A glutamine at the end of a helix, flanked by an aspartate and a methionine, marked the centre of the site on the target, a putative Se/S carrier protein-like domain-containing protein from Fusibacter. The binder was a nanobody. All structures and binding outcomes here were computed, and none was measured.

Target sequence: MLIAFESTHKAIRTERLLLDQMDIDMIPTPREIGASCGLSITFQIADLEIVKRCLLEEDKTGISLYQYNKEDEVKAIQKSWED

Starting nanobody, numbered sequentially along the chain: QVQLQESGGGLVQAGGSLRLSCAASGSTSNIFRMGWYRQAPGKEREFVAGIGIAGKTRYADSVKGRFTISRDNAKNTVYLQMNSLKPEDTAVYYCAVGLWPSVYYPIGTVEGYDYWGQGTQVTVSS

The two are predicted to dock like this:
């Protein structure tokens, strides 16, 4: 799973919220996603519900969630936060 | 509205082992962090180990490799397995929980914890 950000501030804030809870990586945003901020966070799909809990009270404007397979970068699929 | 009950403290010889437990009760639906702190007489309370809701762990350098933190989310219980105990590990050990993720306070920061136990004494004799 991947989170893309439109601002560096939101990327850093989200990293701080997740870093103590789960294993995450900050990576360059994959080319096919095209976000205005070049930073993304990857995490394990098993942690998705915990990520949603961590971000429950956050403003999700400019924060996008993707199903992302690193082996198949062509198939990044945007997901809703509310599912 | 969370109550914490530590158990498992006691007297042990150097090189020995103890397992601490802390059960949380009350409003426990979202315990984002659980941790262990300790305080020796005349010293400040210090971080020992912490664990996030998804199981990520952090340890003080002085206990890394000897202590293992774990949690059982179904029982809202945190454990501290203490191996290779030294006289300098002698302290009151406090369980702590935080109900919210924090932007401002890393897991090793006292301000990131909302509720504290009464403490359990660990004494390591030489």
């Amino acid at each position: 799973m991947l989170i893309a950000f439109e601002s560096t501030h939101k990327a850093i804030r989200t990293e701080r919220l997740l870093l103590d809870q789960m294993d995450i990586d900050m990576i360059p945003t994959p080319r096919e996603i095209g976000a205005s901020c070049g930073l993304s966070i990857t995490f394990q799909i098993a942690d998705l519900e915990i990520v949603k809990r961590c971000l429950l009270e956050e403003d999700k404007t400019g924060i996008s969630l993707y199903q992302y397979n690193k082996e198949d970068e062509v198939k990044a699929i945007q997901k809703s936060w509310e599912d | 509205q969370v109550q914490l009950q530590e158990s498992g403290g006691g007297l042990v010889q150097a090189g020995g082992s103890l397992r601490l437990s802390c059960a949380a009760s009350g409003s426990t639906s979202n315990i984002f962090r659980m941790g262990w702190y300790r305080q020796a007489p005349g010293k400040e309370r210090e971080f020992v180990a912490g664990i996030g809701i998804a199981g990520k762990t952090r340890y003080a350098d002085s206990v890394k490799g000897r202590f293992t933190i774990s949690r059982d989310n179904a029982k809202n219980t945190v454990y501290l397995q203490m191996n290779s105990l030294k006289p300098e590990d002698t302290a009151v050990y406090y369980c702590a929980v935080g109900l919210w993720p924090s932007v401002y306070y890393p897991i090793g920061t006292v301000e990131g914890y909302d509720y504290w136990g009464q403490g359990t004494q660990v004494t390591v004799s030489s």

In the starting model that glutamine, target Q21, hydrogen-bonded to the binder's CDR2 backbone and lay against F32 of CDR1. Its neighbour D20 formed a salt bridge with binder R33, while CDR3 covered target R13, R16, L17 and C54. Each variant was built on the best design so far, the incumbent, and replaced it only if predicted to bind better.

The predicted outcome of R33->L with P101->L was a loss of binding. Leucine could not keep R33's salt bridge to target D20, a plausible cost, but P101's fit against target L17 and C54 was altered too. No reliable pose emerged to separate these effects.

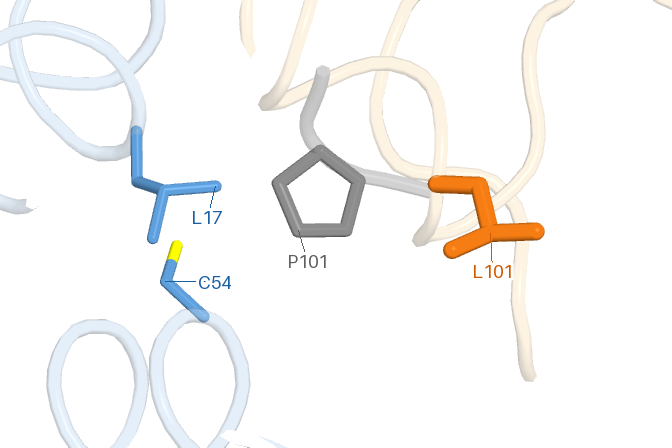
P101->L overlaid on the earlier pose, with the old side chain in gray, the new in orange, and target L17 and C54 in blue. Here and below, any dashes link polar atoms that lie close in one sampled model; the text counts only contacts that most of the models share.

On prediction, G52->V with Y104->D made binding weaker. G52 had only grazed target D20 and Q21, and Y104 had no steady partner, so the old contacts explained little.

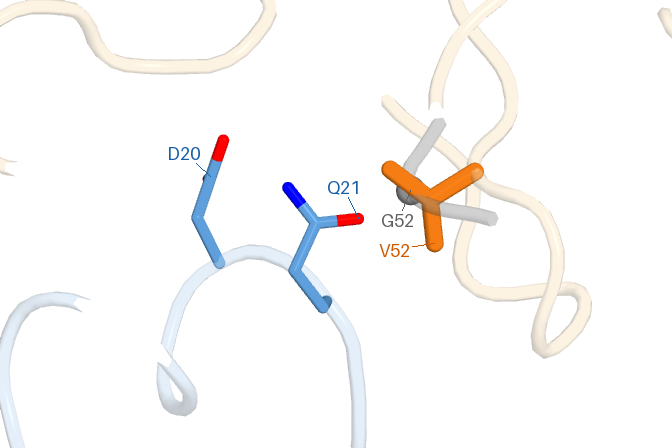
G52->V beside target D20 and Q21.

Relative to the incumbent, A54->T, G55->P and K56->L made a poorer predicted binder. A54 had paired backbones with target Q21 and rested on M22 and I50, while K56 hydrogen-bonded to the target's L19 backbone. Removing the lysine's amine, or constraining the turn with proline, may have upset this arrangement.

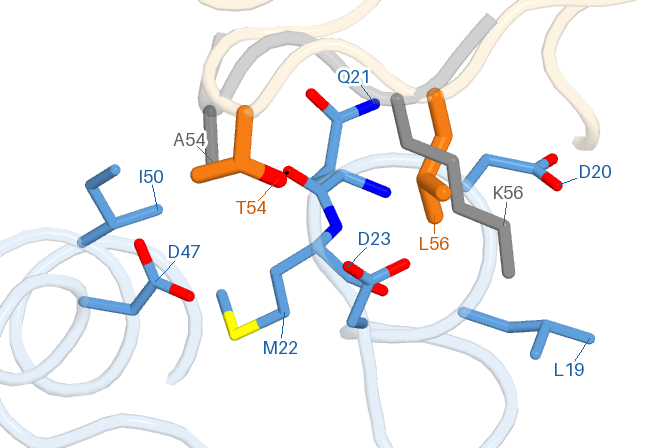
A54->T and K56->L near target L19 through D23 and I50.

Calculations indicated that K56->N with S102->D disfavored complex formation. Asparagine probably lacked the reach that let lysine lie along target D20 and M22 and bond to L19. S102 had merely brushed target R16 and L17, though its new charge could also have mattered.

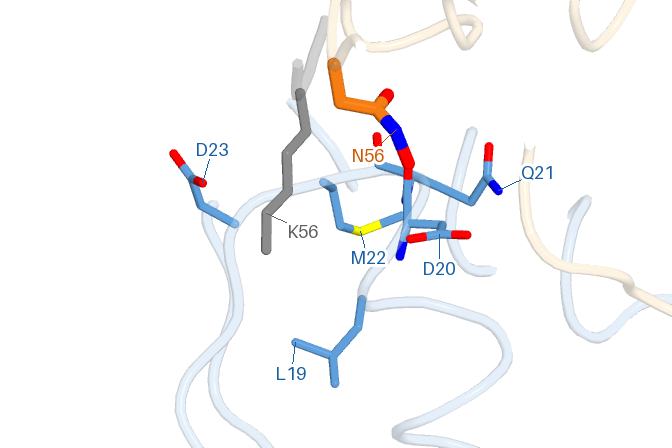
K56->N beside target L19 through D23.

The variant with I53->L and P101->L looked like a better binder in the model and became the incumbent. L53 kept the backbone hydrogen bond to target Q21, but its side chain moved from Q21 to the nonpolar I50. L101 retained target L17 and C54 and added Q21, against which binder F32 stopped packing. Either leucine may have improved the hydrophobic fit, and P101->L was evidently not harmful in every setting.

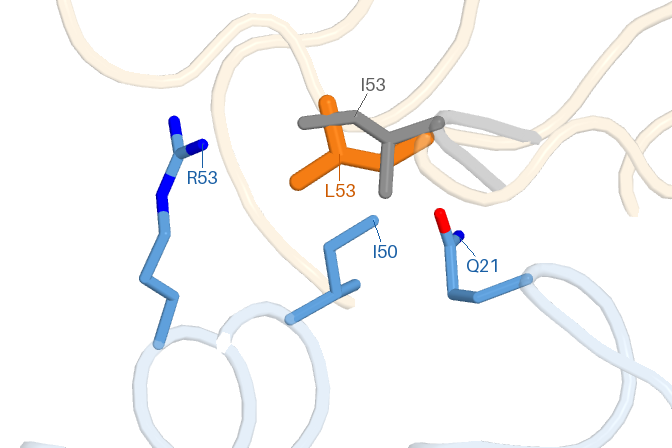
I53->L among target Q21, I50 and R53.

The computed result of F32->I with L101->T was a loss of binding. F32 had lain against target R53 and C54, and L101 shared that cysteine. Smaller, beta-branched side chains probably covered the patch less well, though the variant could not be placed with confidence.

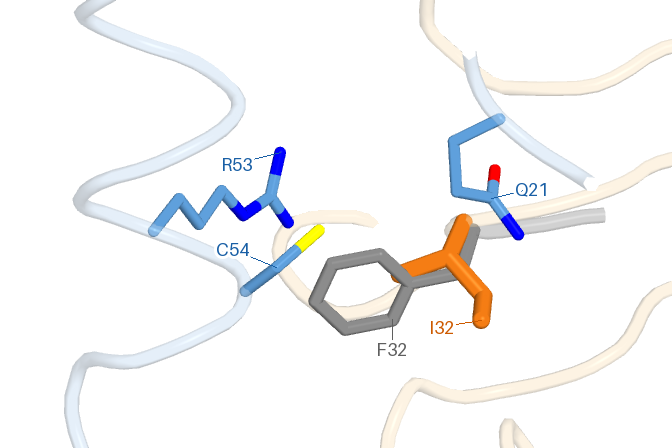
F32->I beside target Q21, R53 and C54.

As modelled, F32->V, G55->D and S102->K made binding far weaker. Valine lacked the broad ring that had met target R53 and C54. The other edits put charges at lightly touching positions, including a lysine near target R16, so the cause remained ambiguous.

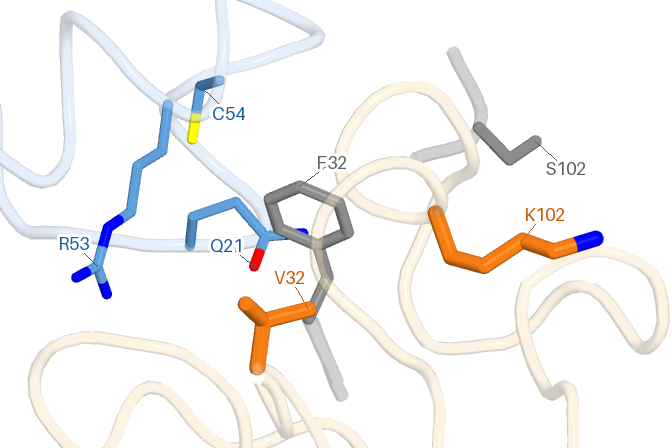
F32->V and S102->K, with target Q21, R53 and C54.

Against the incumbent, N30->Q with L53->Y gave a much poorer predicted binder. N30 had hydrogen-bonded to target R53, and L53 had rested on I50. A longer amide might have misaligned the bond, and tyrosine might have been too large for the leucine's place.

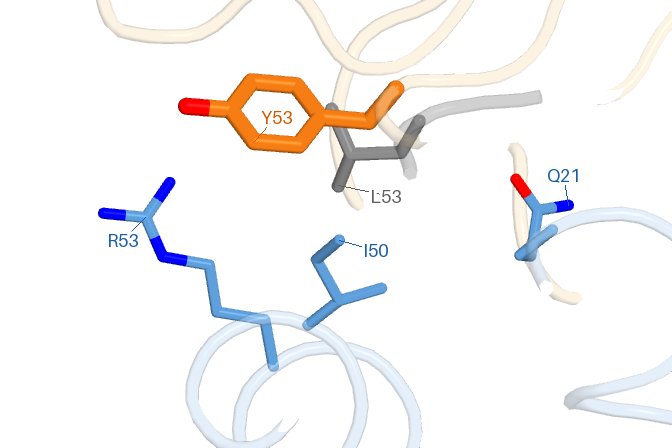
L53->Y among target Q21, I50 and R53.

The calculations indicated that L53->Y with Y105->N strongly disfavored the complex. Y105 had only skimmed target D20. Suspicion therefore fell on the repeated tyrosine beside target I50, although that edit was never tested alone.

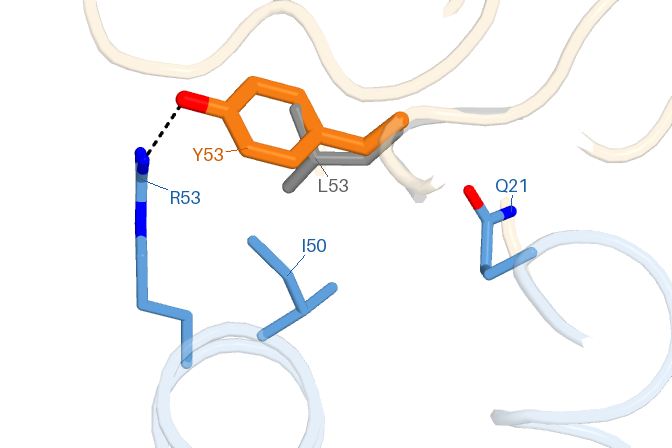
L53->Y with target Q21, I50 and R53.

The variant carrying S29->E, L53->Q and V103->W looked far worse than the incumbent in prediction. The S29 backbone had bonded to target R53, a contact that needed no particular side chain. Likelier costs were a polar amide facing target I50 and a bulky indole where valine had nestled against target R13, R16 and L17.

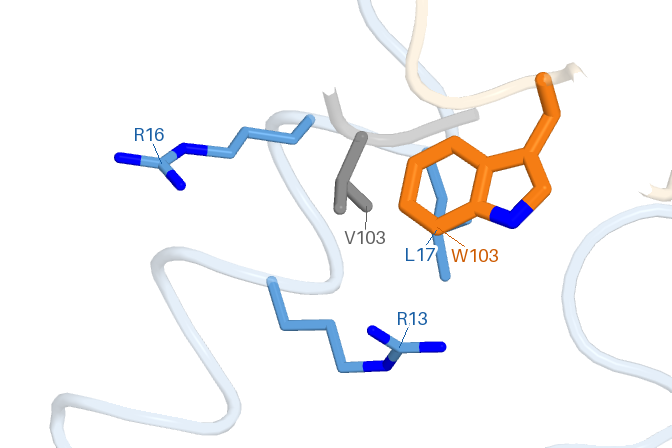
V103->W overlaid on the earlier pose, with target R13, R16 and L17.

The predicted outcome of N30->E, L53->W and V103->E was a large loss of binding. Glutamates near target R53, R13 and R16 might have seemed complementary, but V103 had supplied nonpolar packing, including on target L17. Any attraction was perhaps outweighed by losing that fit or by crowding target I50 with tryptophan.

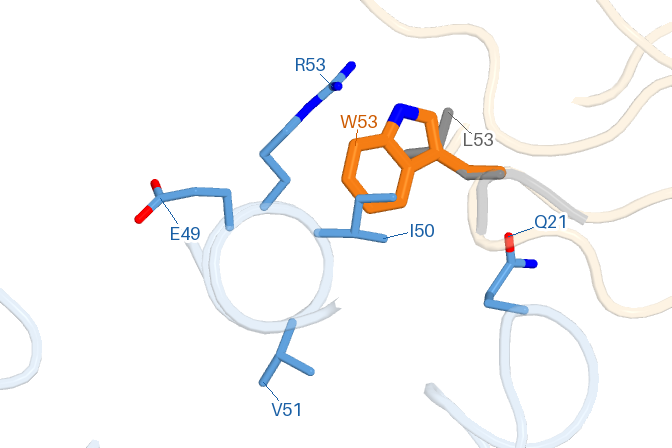
L53->W overlaid on the earlier pose, near target Q21, I50 and R53.

On prediction, F32->L with G55->W made binding much weaker. Leucine kept the hydrophobicity but not the flat face that F32 had offered target R53 and C54. Tryptophan also replaced a flexible glycine at the edge of target Q21, and either change could have been responsible.

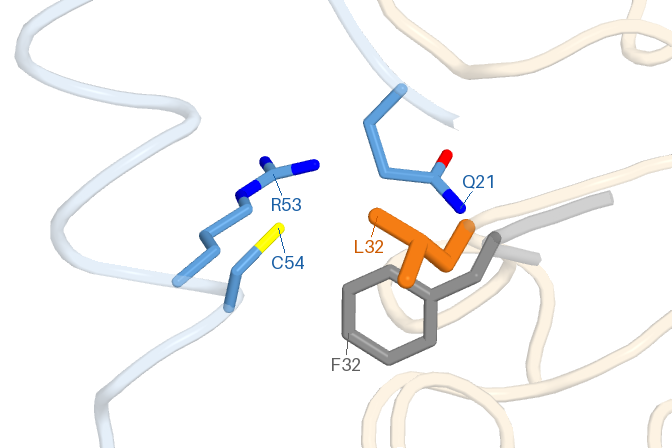
F32->L beside target Q21, R53 and C54.

Relative to the incumbent, F32->L, V103->W and P106->H made a far poorer computed binder. Packing on both target helices was at stake, at R53 and C54 on one and R13, R16 and L17 on the other. P106, only just in reach of target D20, may have mattered more for loop shape.

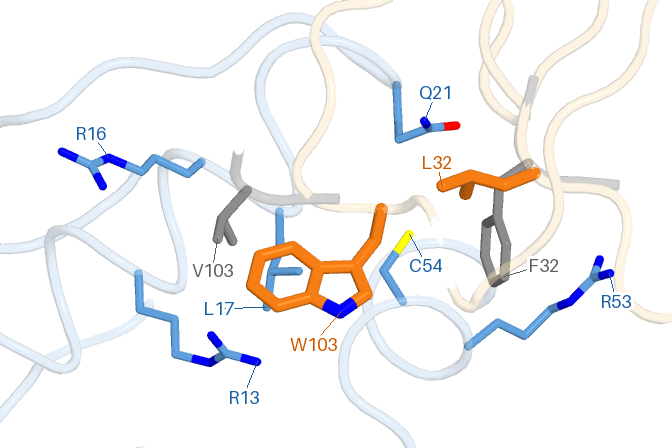
V103->W and F32->L overlaid on the earlier pose, with target R13, R16, L17, Q21, R53 and C54.

Calculations indicated that F32->P, L101->T and V103->D strongly disfavored association. Together they removed much of the hydrophobic cover over target L17 and C54. Proline might also have disturbed the backbone hydrogen bond from position 32 to target Q21.

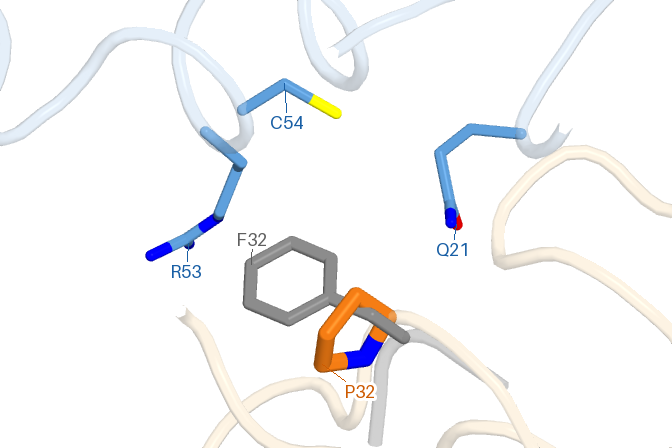
F32->P beside target Q21, R53 and C54.

The variant with V103->P and G108->Q looked like a far better binder in the model, and both edits were carried forward. P103 met target R13, R16 and L17 as valine had, Q108 found no steady partner, and binder N30 lost its hydrogen bond to target R53. The contacts thus did not explain the gain. Adding a proline and removing a glycine may have stiffened CDR3 in a suitable shape.

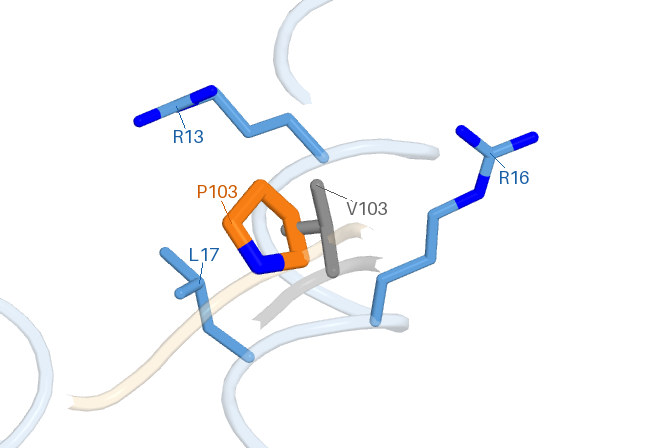
V103->P beside target R13, R16 and L17.

The computed outcome of G52->L with A54->G was a large loss of binding. Glycine removed the methyl group that had touched target M22 and I50. Leucine at 52, like valine earlier, added bulk near target D20 and Q21, where there may have been little room.

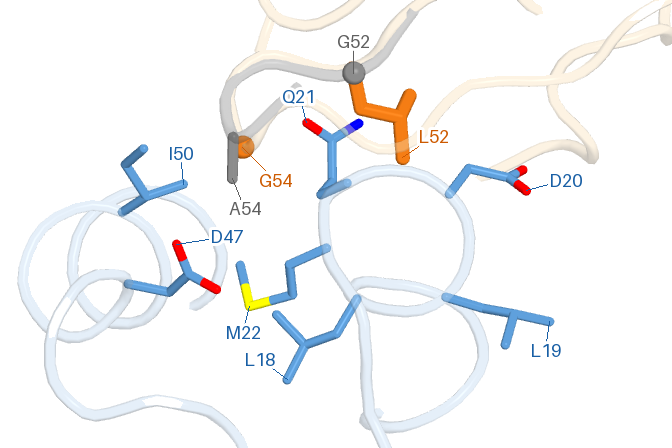
A54->G and G52->L overlaid on the earlier pose, near target D20, Q21, M22 and I50.

As predicted by the model, A54->W, K56->L and I107->H made binding far weaker. The original residues had hydrogen-bonded to target Q21, L19 and D20, respectively, and packed around the helix end. Leucine could not replace the lysine's amine, and the new rings may have displaced the backbone bonds, but no dependable pose confirmed this.

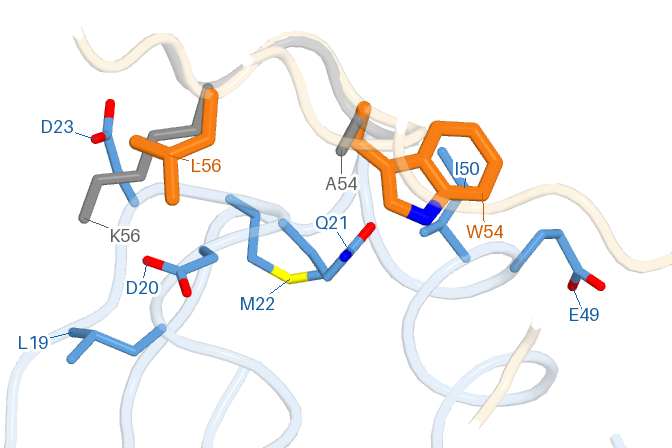
A54->W and K56->L overlaid on the earlier pose, near target L19 through D23 and I50.

Relative to the incumbent, R33->L, Y104->F and G112->A made a better predicted binder, and all were kept. L33 only grazed target D20 and Q21, while F104 and A112 made no steady contact. Binder F32 regained its packing on target Q21, although no single edit could be credited. R33 had already lost its salt bridge in the incumbent, which may explain why leucine was now acceptable.

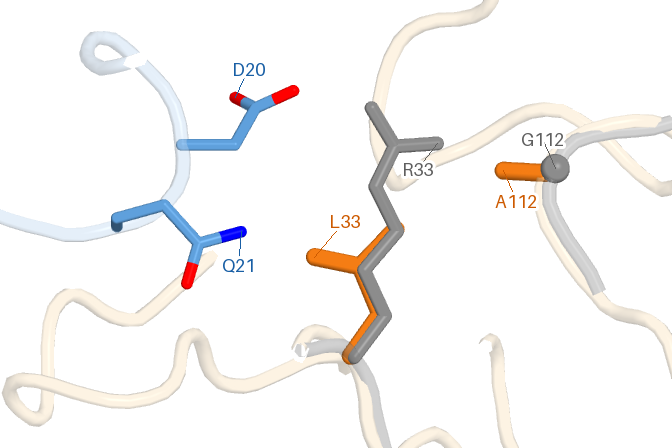
R33->L and G112->A, with target D20 and Q21.

This variant was the best overall, carrying R33->L, I53->L, P101->L, V103->P, Y104->F, G108->Q and G112->A. It was predicted to bind far better than the starting design, with moderate confidence in its interface.

Final sequence: QVQLQESGGGLVQAGGSLRLSCAASGSTSNIFLMGWYRQAPGKEREFVAGIGLAGKTRYADSVKGRFTISRDNAKNTVYLQMNSLKPEDTAVYYCAVGLWLSPFYPIQTVEAYDYWGQGTQVTVSS

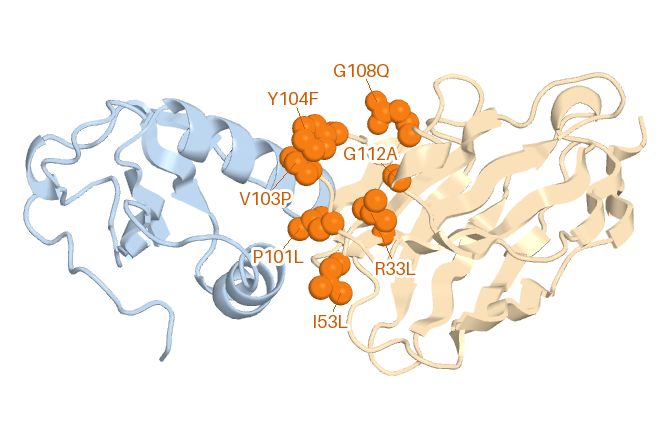
The final complex, with the target in pale blue, the binder in pale orange and side chains differing from the start as orange spheres.

The predictions favored a binder that surrounded target Q21 with backbone hydrogen bonds, from positions 32, 53, 54 and 56, and set closely fitting nonpolar side chains around it. These were an aromatic F32 over target R53 and C54, a medium-sized L53 on I50, a small A54 against M22 and I50, L101 across L17, Q21 and C54, and a compact P103 on R13 and L17. At the polar edge, the long K56 reached the target's L19 backbone, while target D20 took a salt bridge from binder R58 and both packing and a backbone bond from I107.

The predictions disfavored variants that removed the ring at 32, put aromatic or polar side chains at 53, resized 54, shortened 56, placed threonine at 101, brought bulk or negative charge to 103, or replaced the glycines at 52 and 55. Because edits always came in groups, each of these preferences remained an inference, firmest at 32, 53 and 103, where several variants agreed.